Mutational analysis of a minibinder against Drosophila Phosducin-like protein 2

A tyrosine on a helix, able both to pack and to hydrogen bond, marked the binding site on the phosducin domain of Drosophila melanogaster Phosducin-like protein 2. Nearby lay nonpolar strand residues and a proline-rich loop. All structures were computed, and every effect on binding was judged from a model's assessment of the interface rather than measured.

Target sequence: QRDKKIDDMSLDELDELEDSEDEAVLEQYRQRRIAEMRATAEKARFGSVREISGQDYVNEVTKAGEGIWVVLHLYANGVPLCALIHHHMQQLAVRFPQTKFVRSVATTCIPNFPEKNLPTIFIYHEGALRKQYIGPLELRGDKLTAEELEFMLGQAGAVPT

Starting 63-residue binder: MSEEEIEEAAEEFASKAEDEFEKYGIDREKELEKVKSAIRRGKWWEVLEILHDVLEKAERRRQ

Predicted starting complex, target first:
């Protein structure tokens, strides 16, 4: 409706514009939404899965910033489901650059972390754990799709639903 | 996890923080019981938090 030129509109079409919320109100709402989107994009632009270690946990995860969701993947090299999770997270990180995706070799974070618990995913918001998924059964095994992972993360709050 | 596996994980935690317990007076037995409790409850993220709390306490006491 906003793309129509006023000169091209019939009297009835002009009346419809006058009977609805006026164009100034609609334009003000649109401009506010654009400004909110730009501010969000400027505050939270990650875009990839960052490799960290246990010593980086506080700075990268629990102190990642106000309003920031962090998805931490604890992994080990040579575990096939960990590689699958990382592959999916790389795609999701591009799609959801406002979400901070990080991964770490698990034993740098938790000494002697059992390999049977890998992969493990912890989800934080503003330093508080919101959800954990520990091990293959909680992560649907080797058939997990990127869409299923996206759904699980969305239910926890880490990406938009 | 068996109780033996839980004990092994807690002892590995203790070995990683040995200097913090000995040099800075942090109660080893108390922290290890917290670690074991977290593992028994399946709350592995709490083990992370316990480690970093111990490291931060030690840093404060180093003066």
């Amino acid at each position: 409706q906003r793309d129509k030129k006023i000169d091209d509109m019939s009297l009835d079409e002009l009346d419809e514009l006058e009977d609805s919320e006026d164009e100034a109100v609609l334009e003000q709402y649109r401009q506010r939404r654009i400004a909110e989107m730009r501010a969000t994009a400027e505050k939270a632009r990650f875009g990839s899965v960052r490799e960290i270690s246990g010593q980086d946990y506080v700075n990268e995860v629990t102190k990642a910033g106000e309003g920031i969701w962090v998805v931490l993947h604890l992994y080990a090299n040579g575990v096939p489901l960990c590689a699958l999770i990382h592959h999916h997270m790389q795609q999701l990180a591009v799609r959801f650059p406002q979400t901070k995706f990080v991964r770490s070799v698990a034993t740098t974070c938790i000494p002697n972390f059992p390999e049977k618990n890998l992969p493990t995913i912890f989800i934080y918001h503003e330093g508080a754990l919101r959800k954990q998924y520990i091990g293959p059964l909680e992560l649907r095994g080797d058939k997990l799709t990127a869409e299923e992972l996206e759904f699980m993360l969305g239910q926890a709050g880490a990406v938009p639903t | 996890m068996s109780e033996e596996e839980i004990e092994e994980a807690a002892e590995e935690f203790a070995s990683k923080a040995e200097d913090e317990f000995e040099k800075y007076g942090i109660d080893r037995e108390k922290e290890l019981e917290k670690v074991k409790s977290a593992i028994r409850r399946g709350k592995w993220w709490e083990v992370l938090e316990i480690l970093h709390d111990v490291l931060e306490k030690a840093e404060r006491r180093r003066q």

The binder initially engaged mainly through its third helix. Its Trp44 lay against target Ile110, Phe113 and Pro114, and its Leu48 against target Tyr57, Cys109, Ile110 and Phe122. Its first helix met the target loop around Pro111 and Asn112.

Trial 1, W45H, left the prediction essentially unchanged. On the third helix, histidine packed against target Phe122 and Leu129 as tryptophan had, suggesting that a smaller ring sufficed. The starting design remained the current lead.

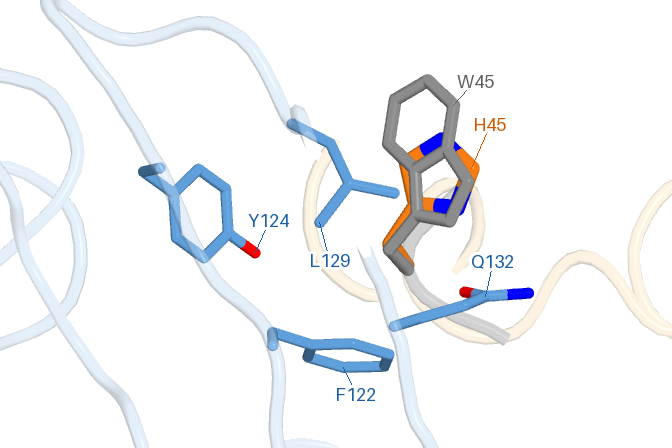
W45H beside target Phe122 and Leu129, with the old side chain gray, the new one orange and target residues blue. Here and below, any dashes link polar atoms that lie close in one sampled model; the text goes by what most predictions agree on, which may be fewer bonds.

Trial 2, F13T+L48M+E49D+L51K, gave a large predicted gain and became the current lead. Binder Leu51 had only grazed target Cys109, whereas lysine, whose amino group suits exposed carbonyls, hydrogen bonded to its backbone. Flexible Met48 kept leucine's contacts except that with target Ile110, and the shorter Asp49 retained the hydrogen bond to target Tyr57 without glutamate's packing. On the first helix, position 13 stayed marginal to target Pro111. No single mutation could be credited.

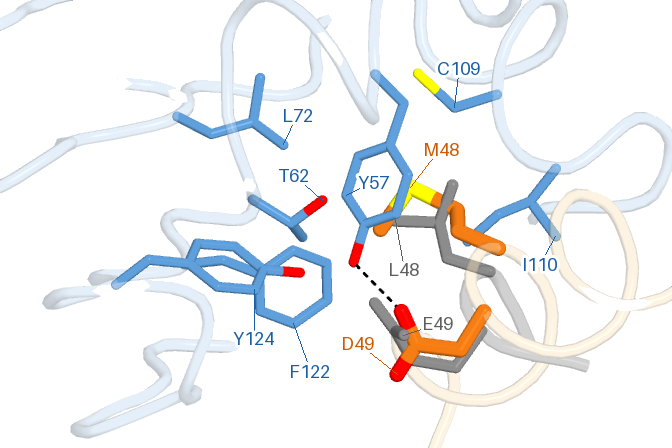
L48M+E49D among target Tyr57, Cys109, Ile110 and Phe122.

Trial 3, V47F, came out behind in the prediction and was dropped. Valine on the third helix had brushed target Ile110, while phenylalanine pressed on Cys109, Ile110 and Pro111. The binder shifted, separating its Trp44 from target Ile110 and its Trp45 from target Leu129. The ring probably needed more room than the loop allowed.

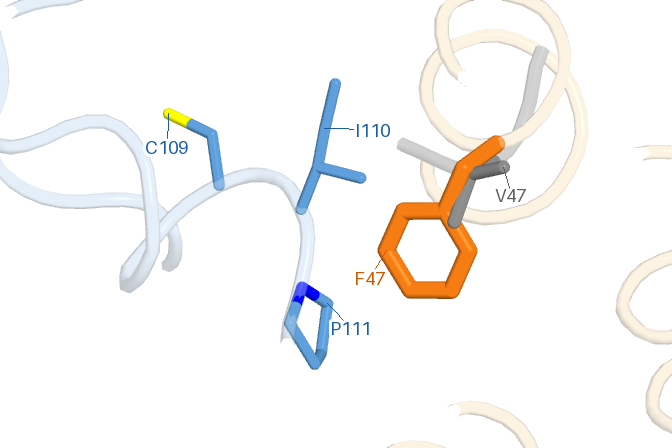
V47F beside target Cys109, Ile110 and Pro111.

Trial 4 repeated W45H, which now produced a better predicted binder and was retained. Histidine preserved the packing on target Phe122 and Leu129 but lacked a contact with Gln132 that tryptophan had acquired in trial 2. The contacts did not explain the gain, which apparently depended on the intervening mutations.

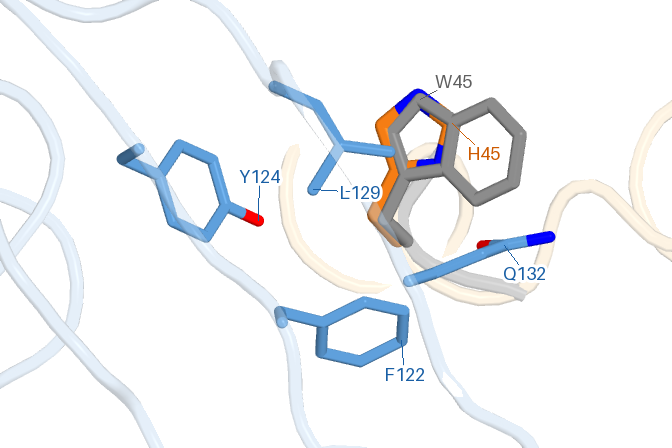
W45H with target Phe122, Leu129 and Gln132.

Trial 5, K16E, was predicted to stabilize the complex and joined the current lead. On the first helix, glutamate settled against target Pro111, which lysine had scarcely reached. Either that packing or the charge reversal might have contributed.

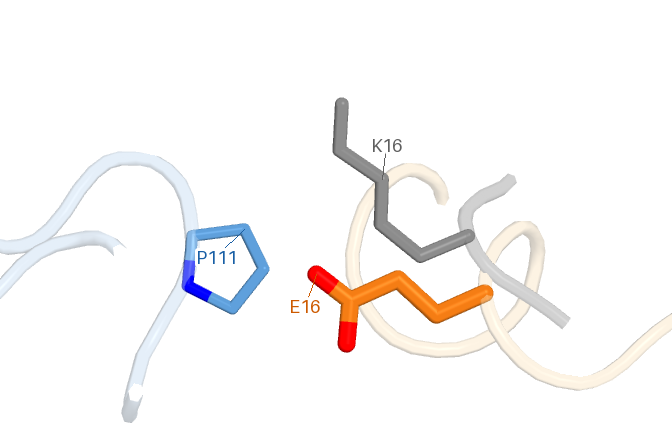
K16E next to target Pro111.

Trial 6, M48W, was rejected as far inferior by the score. Methionine had nestled among target Tyr57, Cys109, Ile110 and Phe122, but with tryptophan the binder could not be placed reliably. This nonpolar pocket was probably too tight for a rigid double ring.

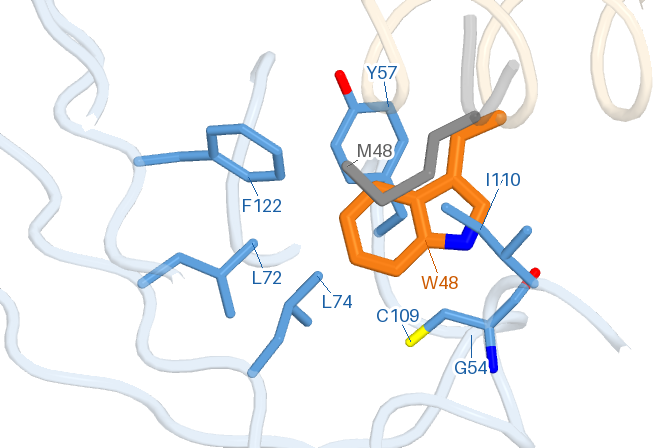
M48W among target Tyr57, Leu72, Cys109, Ile110 and Phe122.

Trial 7, E12Q+K23E+M48L+D49E, brought a large predicted loss and was discarded. Binder Gln12 and Leu48 kept their predecessors' partners, and position 23 still made no lasting contact, but Glu49 lacked aspartate's hydrogen bond to target Tyr57. The binder moved, drawing its Thr13 and Glu16 off target Pro111. The lost bond may have mattered, although glutamate had formed it in the starting design and no mutation was isolated.

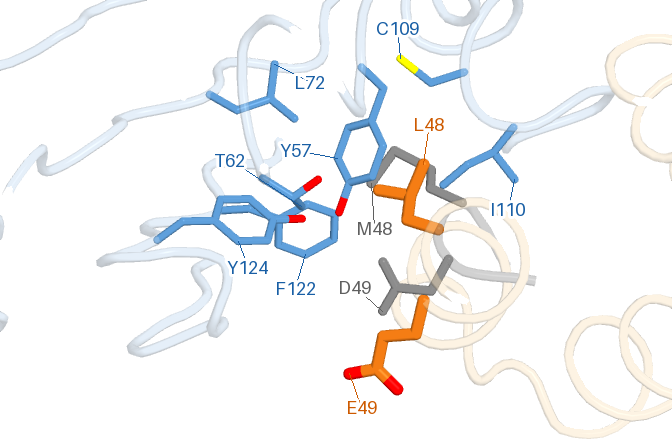
M48L+D49E near target Tyr57, Cys109, Ile110 and Phe122.

Trial 8, H52A, came out ahead in the prediction and was carried forward. Histidine on the third helix had packed against target Val58, which alanine only skimmed. The contacts offered no direct explanation, though removing a bulky polar group may have eased the fit.

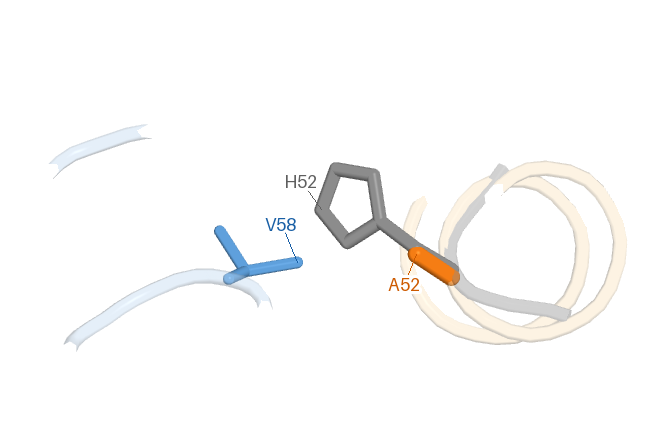
H52A beside target Val58.

Trial 9, E8L+A9Y+T13W+D49F, yielded a much poorer predicted binder and was not kept. On the first helix, Leu8 lost glutamate's faint contact with target Asn112, and Trp13 lay on target Pro111 as threonine had. Binder Tyr9, unlike alanine, packed against both residues and bonded to the Pro111 backbone. Binder Phe49 traded the hydrogen bond to target Tyr57 for packing on Tyr57 and Thr62. That trade or the added bulk could have been responsible.

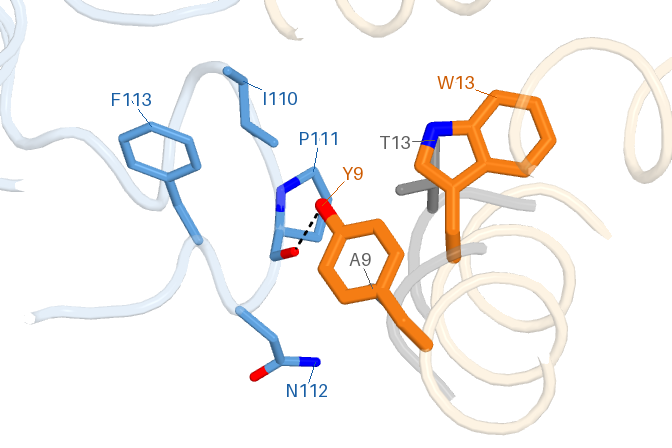
A9Y+T13W along target Ile110, Pro111, Asn112 and Phe113.

Trial 10, W44Y, was predicted to destabilize the complex greatly, so tryptophan stayed. Tyrosine reached the same target residues, Ile110, Phe113 and Pro114, but the binder repositioned. Its Met48 lost target Leu72 and Ile110, and its Thr13 lost target Pro111. The broader indole ring appeared to seat the helix so that neighboring residues could pack.

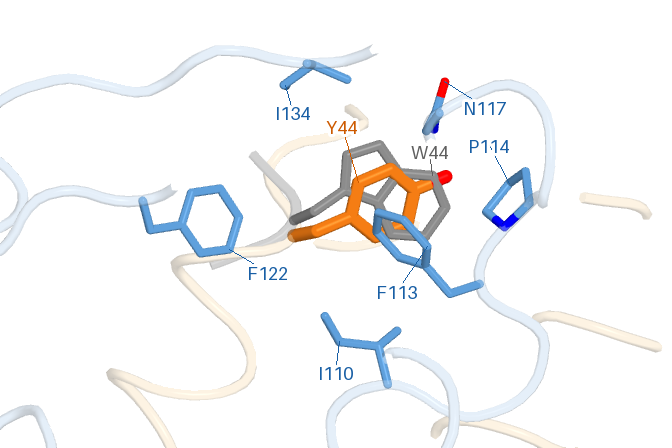
W44Y with target Ile110, Phe113 and Pro114.

Trial 11, E12D, was about neutral in the prediction, and the current lead stood. Glutamate's packing on target Pro111 gave way to a hydrogen bond from aspartate to Asn112, while binder Met1 left target Pro114. These changes may have offset one another.

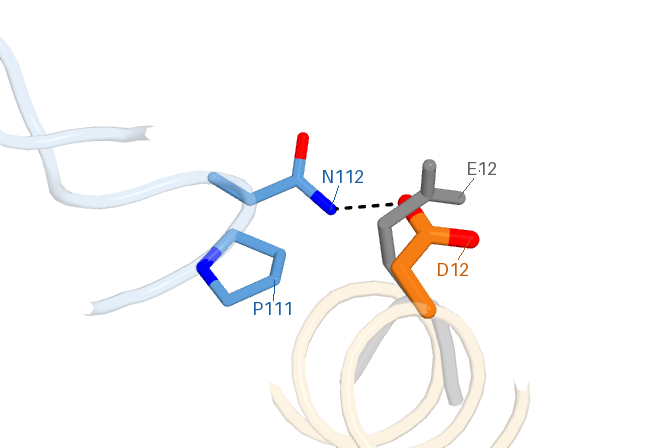
E12D near target Pro111 and Asn112.

Trial 12, E16I, was a predicted loss and was set aside. Both side chains made only glancing contact with target Pro111 in this comparison. Elsewhere, binder Glu8 and Glu12 engaged target Asn112, while binder Val47 lost target Ile110. Isoleucine's branching, or the missing negative charge, may have suited this helix position poorly.

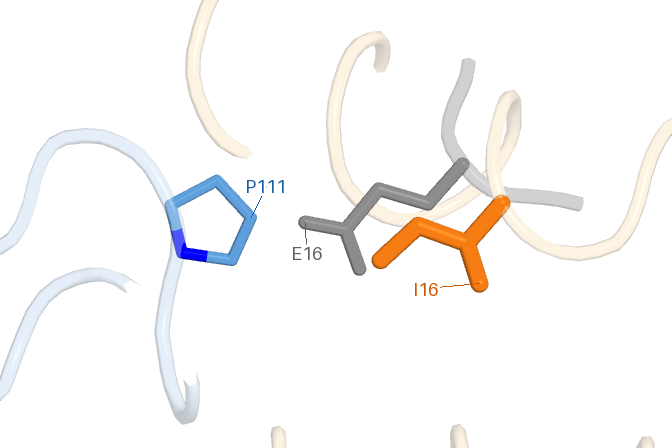
E16I beside target Pro111.

Trial 13, D49W, was inferior by the score, and aspartate remained. Tryptophan also hydrogen bonded to target Tyr57 and added packing on Tyr57 and Leu129, so the contacts did not account for the loss. The position may have favored a small acidic group over extra surface.

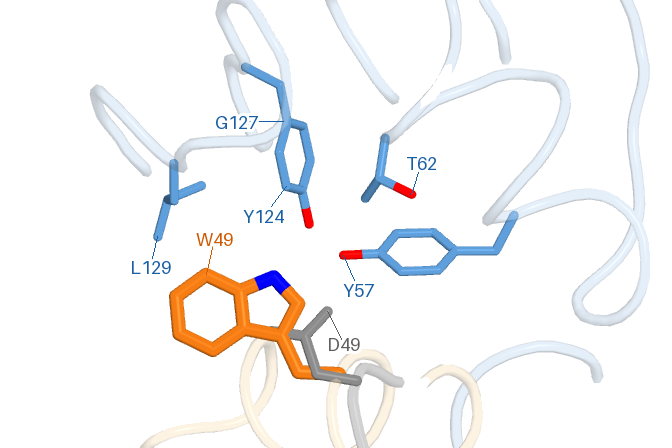
D49W near target Tyr57, Thr62 and Leu129.

Trial 14, H45F, came out roughly level in the prediction and was not adopted. Phenylalanine covered target Phe122 and Leu129 as histidine had, implying that histidine's polar atoms were dispensable there.

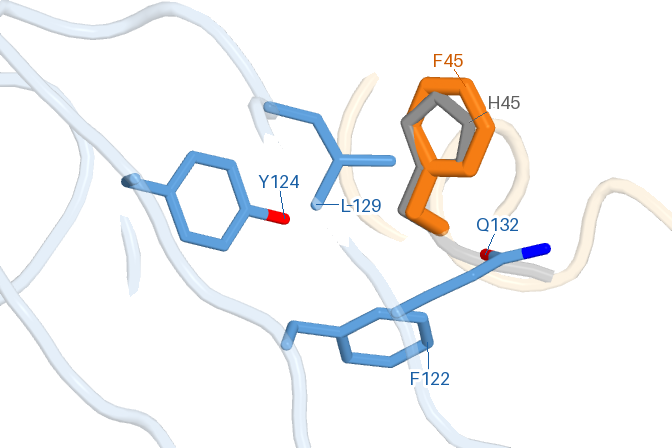
H45F with target Phe122 and Leu129.

Trial 15, E16K, gave a poorer predicted binder, leaving glutamate in place. Lysine packed on target Pro111, which glutamate here hardly reached. Since glutamate also prevailed in trial 5, when the packing was reversed, charge was a likelier explanation than contact with the proline.

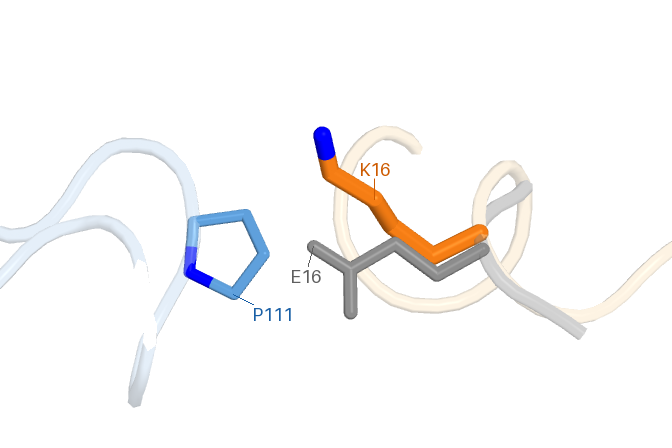
E16K next to target Pro111.

The best design was that of trial 8, carrying F13T+K16E+W45H+L48M+E49D+L51K+H52A. It was a far better predicted binder than the starting design, and its interface was modelled with confidence.

Final sequence: MSEEEIEEAAEETASEAEDEFEKYGIDREKELEKVKSAIRRGKWHEVMDIKADVLEKAERRRQ

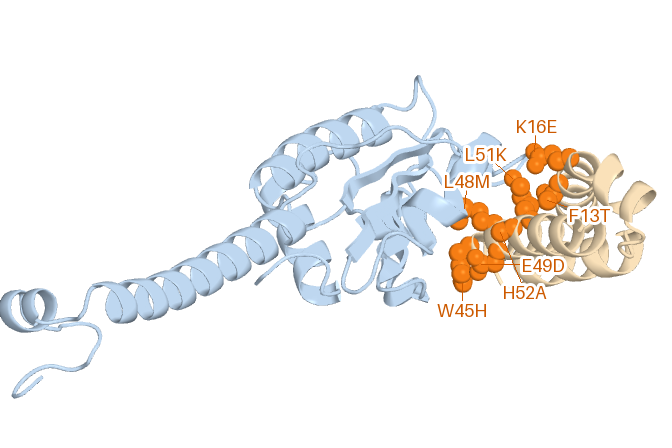
The final complex, with the target pale blue, the binder pale orange and side chains that differ from the start as orange spheres.

Overall, the predictions favored an interface carried by the binder's third helix. They preferred tryptophan at 44, against target Ile110, Phe113 and Pro114, and flexible methionine at 48, among target Tyr57, Leu72, Cys109, Ile110 and Phe122. Binder Asp49 supplied a hydrogen bond to target Tyr57, and binder Lys51 bonded to the backbone of target Thr108 and Cys109, although the residues at 48, 49 and 51 were gained only as part of a group. A single ring at binder position 45 sufficed for target Phe122 and Leu129, while small residues suited binder positions 47 and 52. On the first helix, Glu12 and Thr13 rested on target Pro111, and glutamate was preferred at 16. The predictions disfavored large aromatics at 47, 48 and 49, tyrosine at 44, and lysine or isoleucine at 16, even where these added contacts.